# Mutations in an antibody Fv directed at a YdhG-like domain-containing protein

The target was a YdhG-like domain-containing protein from Alphaproteobacteria.

Target sequence: MDFATAEQIGAMIEEIVAAAAPSAKGRAMYGGRVFEMEAGNPKTLFAGFFVYDGHASLEFSHGARFEDPAGHLEGKGKHRRHVKLRTAEDVEAKDVAGFMAQAVRLATEPA

Starting Fv, numbered sequentially along each chain: VH: QVQLVQSGAEVKKPGASVKVSCKAFGYTFLFYAIHWVRQAPGQGLEWVGWIDGDSGETNYAQKFQGRVTMTRDTSISTAYMELSRLRSDDTAVYYCARLGYGEEAEDIWGQGTMVTVSS VL: DIQMTQSPSSVSASVGDRVTIACRASESIIENLNWYQQRPGKAPQLLIYAVDLLASGVPSRFSGSGSGTDFTLTINSLQPEDFATYYCQQGFDLPLTFGGGTKLEIK

Predicted complex (target, then binder):
């Protein structure tokens, strides 16, 4: 994907995280950006954004527990799921805000 | 196709510095980090640090803090690791690698660069 | 730093055997455990990620299991190309750390 589109999607993700979890902190990791409810505590990592040559991927630590009636989530992991984003329009079309709200809720719930 | 190609073997004296290069082919360098991992002869793998291709942000293992500098030149898709104040226990093969995360955990490793530190 | 303890340090086995390699993390790494294969004179290659997911092109005779702190690599029906050194690696927190390795040798 082109760099301008990746930057645009990344900025949209940052805004969505800031709205859903104002106290969460992003940091660079694995060649992408990860978001933690408590800065520097990897146990609180709830989402990550990674850009690849053909798409961007938004990973959710607890995505297997999400409600996903439209079937946008992908992945084979026990806990992790992701959504692939190819255009800025995909952010709304694949309900990223809805998934982020679920991610933050799960990250702040008691066990 | 997709590969990382490293600079050639180096022989250094204690107290010198070495700079190893790692050139990326076949993928968009800016989108990925480059990790550096070393392996002393007959020993295991040790992570040295990483550099982000786009931002140039780095993270170094504490053991190397103050002696290692990682840089990159995005115009030629090349990462560098410079290790200073070399000592004999820095003798190792130094690998660069693009390490994956999540479902798309696709690793690409360079061929390794032997750095020998001897008096 | 998260310490990774790997056992055994070496194994002698025959073609067709089943081998199990253990890896323990000093604290929970959840599912952030990778396995690497390294043949003599070669760079490591990713074998398994996220505990039990096979990397592209890896034969189904390789499998991983475990969670939290205790993890296992199993190789069913060893083939000649499987004689190598195996490393576990945690990707949970920096610095990234590897187990000490398990050398698998032909008997």
């Amino acid at each position: 994907m082109d760099f301008a589109t990746a930057e645009q999607i990344g900025a949209m993700i940052e805004e969505i995280v800031a709205a859903a979890a104002p106290s969460a902190k992003g940091r660079a990791m694995y060649g992408g950006r990860v978001f933690e409810m408590e800065a520097g505590n990897p146990k609180t990592l709830f989402a990550g954004f990674f850009v690849y040559d053909g798409h961007a991927s938004l990973e959710f630590s607890h995505g297997a527990r999400f409600e996903d009636p439209a079937g946008h989530l992908e992945g084979k992991g026990k806990h992790r799921r992701h959504v692939k984003l190819r255009t800025a329009e995909d952010v709304e079309a694949k309900d990223v805000a809805g998934f982020m709200a679920q991610a933050v809720r799960l990250a702040t719930e008691p066990a | 196709q997709v590969q990382l190609v490293q600079s050639g073997a180096e022989v250094k004296k204690p107290g010198a510095s070495v700079k190893v290069s790692c050139k990326a082919f076949g993928y968009t360098f800016l989108f990925y980090a480059i990790h550096w991992v070393r392996q002393a002869p007959g020993q295991g793998l040790e992570w040295v640090g990483w550099i982000d291709g786009d931002s140039g942000e780095t993270n170094y293992a504490q053991k190397f803090q103050g002696r290692v500098t990682m840089t990159r030149d995005t115009s030629i898709s090349t990462a560098y690791m410079e290790l200073s104040r070399l000592r004999s226990d820095d003798t190792a093969v130094y690998y660069c690698a693009r390490l994956g995360y999540g479902e798309e955990a696709e690793d690409i490793w360079g061929q390794g660069t032997m750095v020998t530190v001897s008096s | 730093d998260i310490q990774m303890t790997q056992s055994p340090s070496s194994v002698s086995a025959s073609v067709g055997d089943r081998v199990t390699i253990a890896c323990r993390a000093s604290e929970s790494i959840i599912e952030n455990l990778n396995w690497y294969q390294q043949r003599p004179g070669k760079a490591p290659q990713l074998l398994i990620y996220a505990v039990d997911l096979l990397a592209s092109g890896v034969p189904s005779r390789f499998s991983g299991s475990g969670s939290g702190t205790d993890f296992t690599l199993t190789i069913n029906s060893l083939q000649p190309e499987d004689f190598a050194t195996y490393y576990c690696q945690q990707g949970f927190d920096l610095p990234l750390t590897f187990g000490g390795g398990t050398k698998l040798e032909i008997k």

All structures and binding effects described here were predicted by computation rather than measured.

1. Light-chain asparagine 32, which hydrogen-bonded to target Arg80, was mutated to aspartate. For this variant, predicted binding was better than for the starting design. Asp32 formed a salt bridge with Arg80, while light-chain Glu31 gained packing against that arginine and light-chain Leu96 against target Tyr30. A negative charge on a side chain of nearly unchanged shape probably suited the arginine. The variant became the working design.

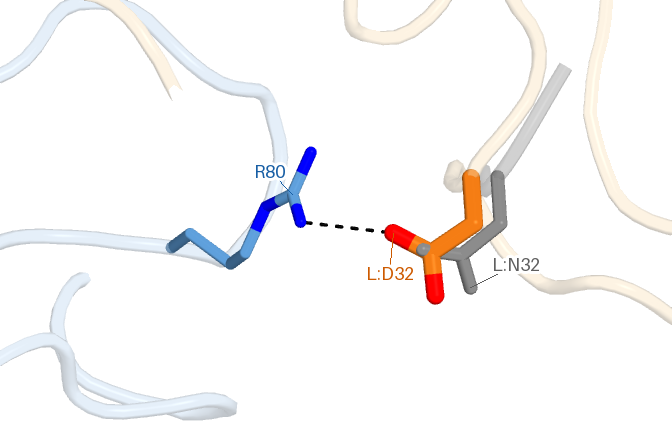
Light-chain asparagine 32 to aspartate beside target Arg80, with the old side chain gray, the new one orange and the target blue. The close-ups each come from a single predicted structure, whose polar contacts are dashed; a bond that most other predictions lack is treated as absent in the text.

2. Heavy-chain phenylalanine 31, which lay against target Phe3, Val51, Tyr52 and Asp53, was mutated to isoleucine. The mutation was predicted to render the antibody far less potent at binding than the working design, and was dropped. Ile31 reached only Val51, and heavy-chain Thr28 lost its hydrogen bonds to Asp53. The smaller, branched side chain apparently could not span the surface covered by the ring.

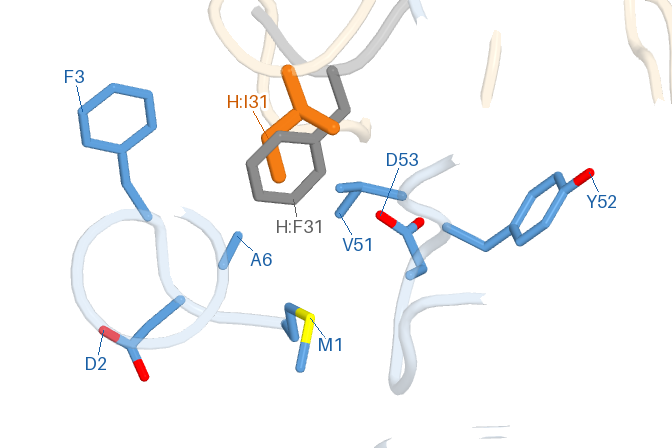
Heavy-chain phenylalanine 31 to isoleucine, with target Phe3, Val51, Tyr52 and Asp53.

3. Light-chain aspartate 93, in contact with target Pro42, was mutated to isoleucine. Built from the working design, this variant was the weaker binder in the prediction and was not kept. Ile93 still touched Pro42, so the contacts did not explain the loss.

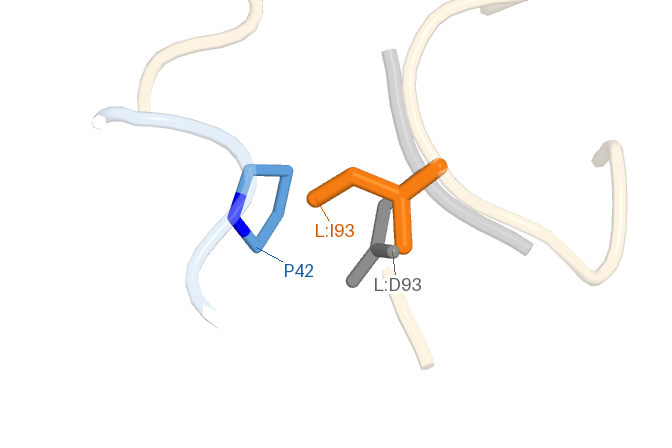
Light-chain aspartate 93 to isoleucine, with target Pro42.

4. Heavy-chain glutamate 104 was mutated to isoleucine. On the target, the glutamate had formed a salt bridge with Lys84, hydrogen-bonded to His55 and Ser57, and touched Tyr52, His55 and His82, while lying near the like-charged Glu59. Computed binding was far worse, and the working design stood. Ile104 retained only Tyr52, and heavy-chain Thr28 and Phe31 also lost contacts. Losing the polar network probably outweighed any relief of charge repulsion.

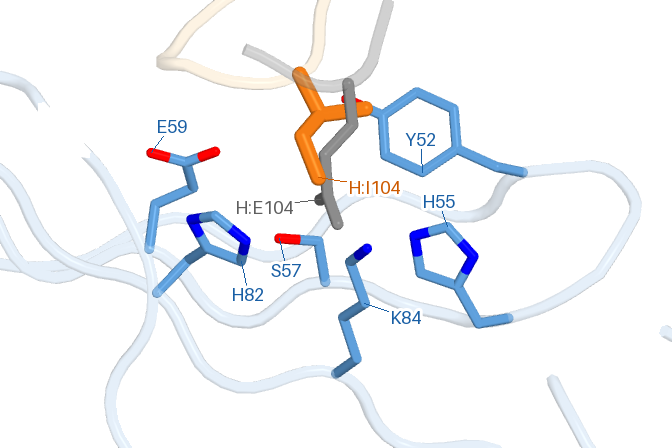
Heavy-chain glutamate 104 to isoleucine, with target Tyr52, His55, Ser57, Glu59, His82 and Lys84.

5. Heavy-chain glutamate 103, which touched target Gly75 and His82 and hydrogen-bonded to the backbone of target Lys76, was mutated to asparagine. This left the antibody with far lower predicted affinity, and glutamate was retained. The model could not place Asn103 reliably, so a need for glutamate's reach or charge remained conjecture.

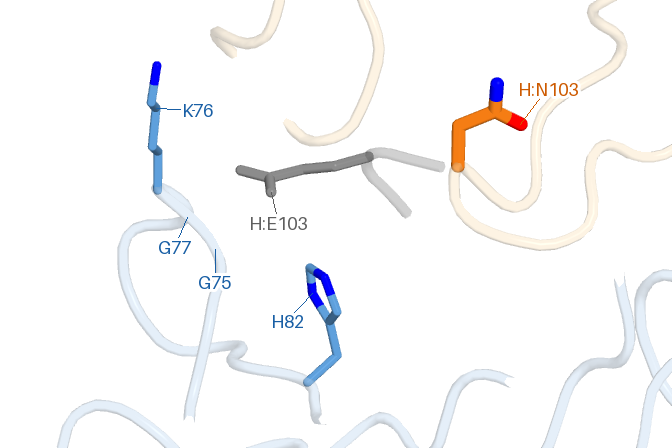
Heavy-chain glutamate 103 to asparagine, overlaid on the earlier design's pose, with target Gly75, Lys76, Gly77 and His82.

6. Light-chain glutamate 31 was mutated to glutamine. The glutamate had hydrogen-bonded to the backbone of target Lys78, His79 and Arg80, rested against the latter two, and formed a salt bridge with Arg80. Relative to the working design, the variant was modelled as the weaker binder and was set aside. Gln31 kept the packing but none of the polar bonds, suggesting that this target loop preferred a carboxylate to a neutral amide.

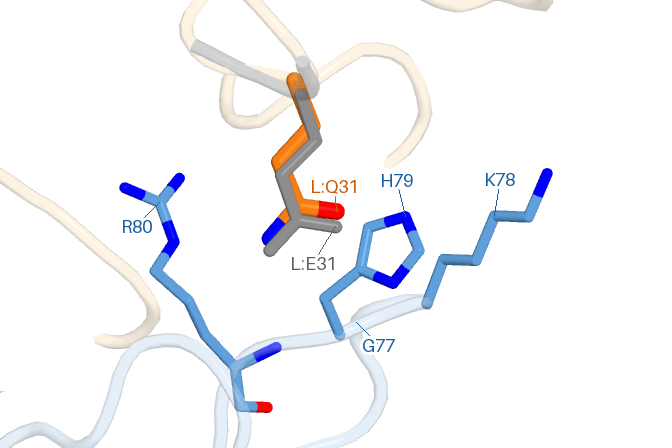
Light-chain glutamate 31 to glutamine, with target Gly77, Lys78, His79 and Arg80.

7. Heavy-chain phenylalanine 31, whose ring met target Phe3, Val51, Tyr52 and Asp53, was mutated to leucine. Predicted binding was worse, and phenylalanine stayed. Leu31 held Phe3 and Val51, and heavy-chain Tyr32 gained contact with Val51, but the bonds from heavy-chain Thr28 to Asp53 disappeared. Leucine preserved more of the ring's contacts than isoleucine had in step 2, which may explain its smaller penalty.

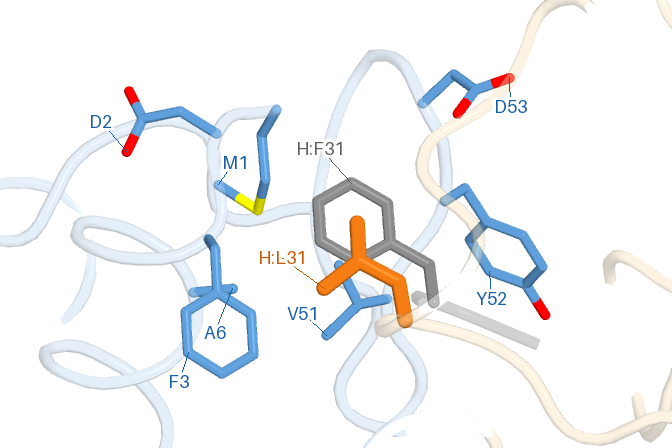
Heavy-chain phenylalanine 31 to leucine, with target Phe3, Val51, Tyr52 and Asp53.

8. Light-chain glutamate 31, which bonded to the target loop from Lys78 to Arg80, was mutated to leucine. The mutation was computed to make the antibody a far weaker binder and was discarded. No dependable placement emerged for Leu31. A side chain lacking both charge and polarity would plausibly suit this loop's backbone even less than glutamine did.

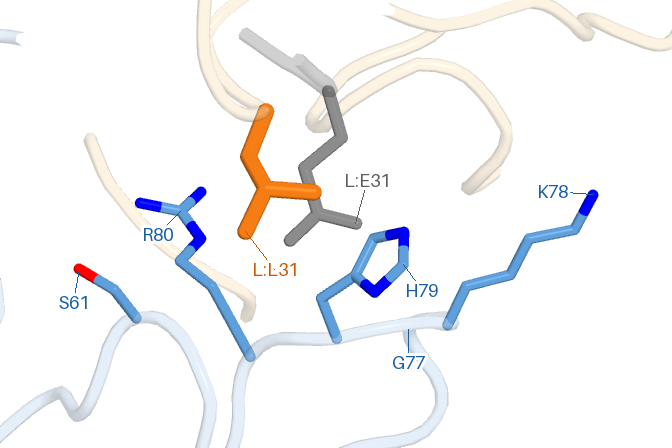
Light-chain glutamate 31 to leucine, with target Ser61, Lys78, His79 and Arg80.

9. Light-chain phenylalanine 92, which rested on target Pro42 and Lys43, was mutated to tyrosine. The variant was expected to bind more weakly than the working design and was not adopted. Tyr92 kept both contacts, although light-chain Glu31 lost its packing against target Arg80. The local contacts offered no clear reason for the added hydroxyl's cost.

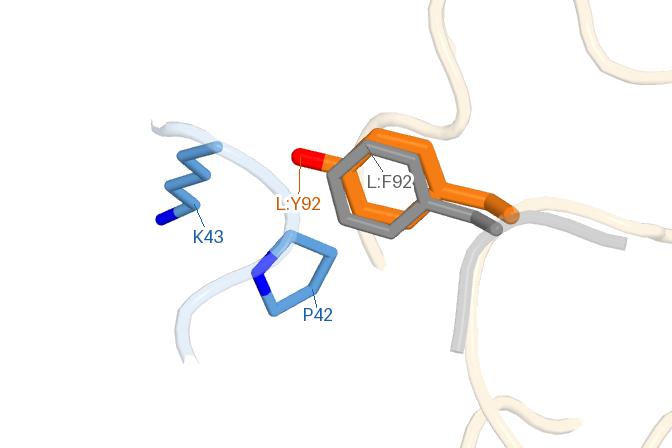
Light-chain phenylalanine 92 to tyrosine, with target Pro42 and Lys43.

10. Heavy-chain threonine 28, which hydrogen-bonded to target Asp53 through both backbone and side chain, was mutated to histidine. For this variant, modelled binding was worse, so threonine remained. His28 lay against target Phe3 instead. Heavy-chain Tyr32 gained a bond to the backbone of target Val51, but heavy-chain Phe31 lost target Tyr52 and Asp53, and heavy-chain Asp54 lost Phe3. The bulkier ring probably shifted the antibody loop away from Asp53.

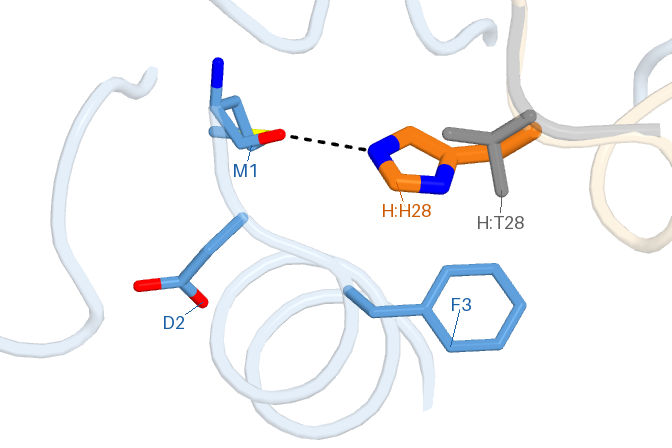
Heavy-chain threonine 28 to histidine, with the old binder overlaid on the new pose, beside target Met1, Asp2 and Phe3.

11. Light-chain leucine 96, in contact with target Tyr30, was mutated to serine. The mutation lowered predicted affinity and was not carried forward. Ser96 made no consistent contact with the target, and heavy-chain Phe31 no longer touched target Asp53. Serine was presumably too short and polar to support the tyrosine ring.

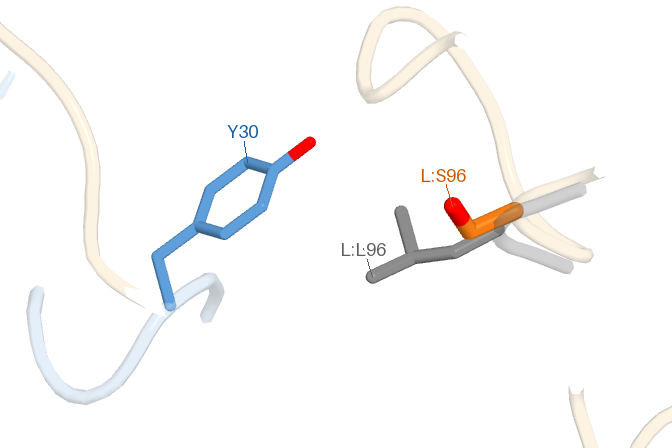
Light-chain leucine 96 to serine, with target Tyr30.

12. Light-chain isoleucine 30, which only grazed target His79, was mutated to phenylalanine. The variant was predicted to be a stronger binder than the working design and replaced it. Phe30 packed against target Ser61, His62, His79 and Arg80. This broader coverage apparently outweighed the loss of the salt bridge from light-chain Glu31 to Arg80 and of packing between heavy-chain Glu104 and target His55.

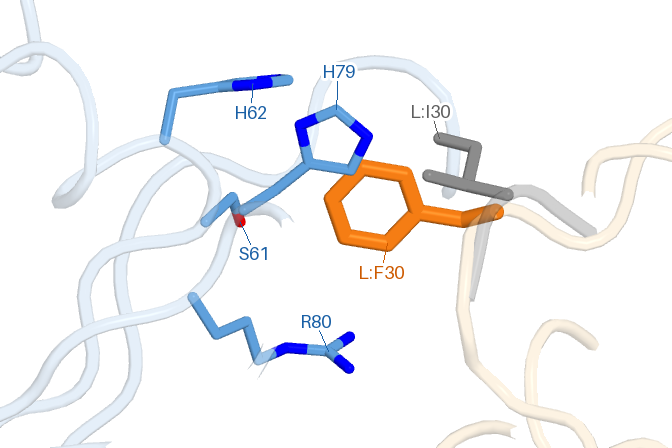
Light-chain isoleucine 30 to phenylalanine, with target Ser61, His62, His79 and Arg80.

13. Heavy-chain glutamate 104 was mutated to leucine. The glutamate, still near target Glu59, had touched target Tyr52 and bonded to target His55, Ser57 and Lys84. Computed binding was far worse, leaving the working design unchanged. Leu104 kept only Tyr52, and heavy-chain Glu103 lost its bonds to the backbone of target Lys76 and Gly77. As in step 4, a hydrocarbon side chain seemed a poor match for this polar patch.

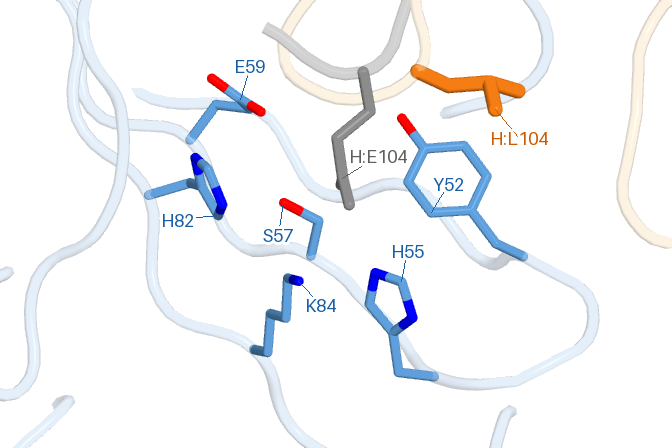
Heavy-chain glutamate 104 to leucine, with target Tyr52, His55, Ser57, Glu59, His82 and Lys84.

14. Heavy-chain tyrosine 101, which lay against target Tyr30 and Phe50 and hydrogen-bonded to target Arg80, was mutated to arginine. The mutation raised predicted affinity and entered the working design. Arg101 gave up the Arg80 bond but kept both aromatic contacts, hydrogen-bonded to the backbone of target Tyr30 and Val51, and bonded through its own backbone to target Tyr52. Heavy-chain Glu103 left target Lys76 and Gly77 for target Tyr52, His55 and Ser57, while heavy-chain Glu104 lost its His55 bond. The gain probably arose from arginine combining a long packing surface with a hydrogen-bonding tip, perhaps aided by the rearranged glutamates.

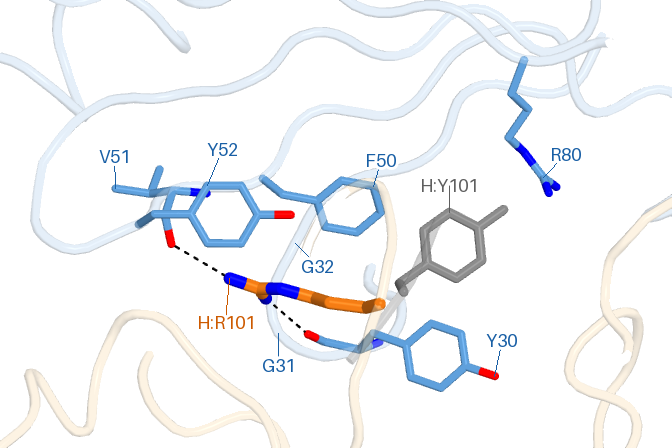
Heavy-chain tyrosine 101 to arginine, with target Tyr30, Phe50, Val51, Tyr52 and Arg80.

15. Heavy-chain tyrosine 32, which leaned on target Tyr52, was mutated to asparagine. Against the working design, the variant was by far the weaker binder in the prediction and was rejected. Asn32 merely brushed target Gly31 and Val51, and heavy-chain Thr28, Phe31 and Ala33 each lost a contact. Gains elsewhere, including a salt bridge from heavy-chain Arg101 to target Glu59, did not compensate. The ring probably both covered Tyr52 and helped position its own loop.

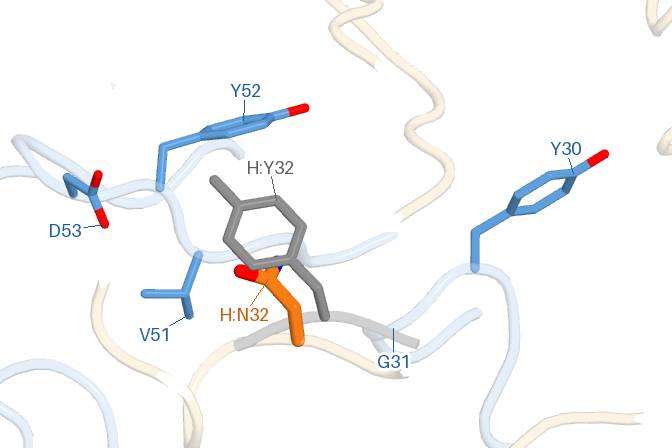
Heavy-chain tyrosine 32 to asparagine, with target Tyr30, Gly31, Val51, Tyr52 and Asp53.

The best design was that of step 14, combining light-chain asparagine 32 to aspartate, light-chain isoleucine 30 to phenylalanine and heavy-chain tyrosine 101 to arginine. It was predicted to bind far better than the starting design, and its interface was modelled with confidence.

Final Fv: VH: QVQLVQSGAEVKKPGASVKVSCKAFGYTFLFYAIHWVRQAPGQGLEWVGWIDGDSGETNYAQKFQGRVTMTRDTSISTAYMELSRLRSDDTAVYYCARLGRGEEAEDIWGQGTMVTVSS VL: DIQMTQSPSSVSASVGDRVTIACRASESIFEDLNWYQQRPGKAPQLLIYAVDLLASGVPSRFSGSGSGTDFTLTINSLQPEDFATYYCQQGFDLPLTFGGGTKLEIK

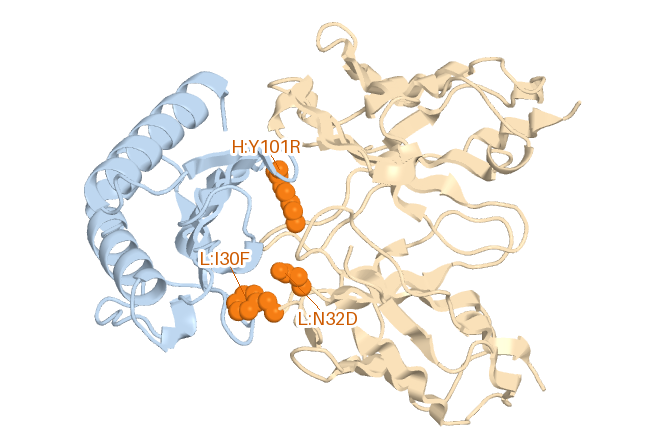
The final complex, with the target pale blue, the antibody pale orange and side chains differing from the start shown as orange spheres.

Around target His79 and Arg80, the predictions favored an aromatic ring beside two acids: light-chain Phe30 for broad packing, Glu31 for bonds to the target backbone and Asp32 for the salt bridge. At target Tyr30, they favored hydrophobic support from light-chain Leu96 and a long hydrogen-bond donor, heavy-chain Arg101. Along target Val51 to Asp53, they favored the rings of heavy-chain Phe31 and Tyr32, with the small, hydroxyl-bearing heavy-chain Thr28 alongside.

Near target His55, Ser57 and Lys84, the predictions favored glutamate at heavy-chain positions 103 and 104. Both were tested only before the arginine was introduced, however. In the final design Glu103 made the polar bonds, and Glu104 only rested against target Tyr52.

In the heavy chain, the predictions argued against aliphatic residues at positions 31 and 104, asparagine at 32 and 103, and histidine at 28. In the light chain, they argued against neutralizing Glu31 or shrinking Leu96 to serine. They also preferred light-chain Phe92 to tyrosine and Asp93 to isoleucine, although those replacements kept the same direct contacts with the target.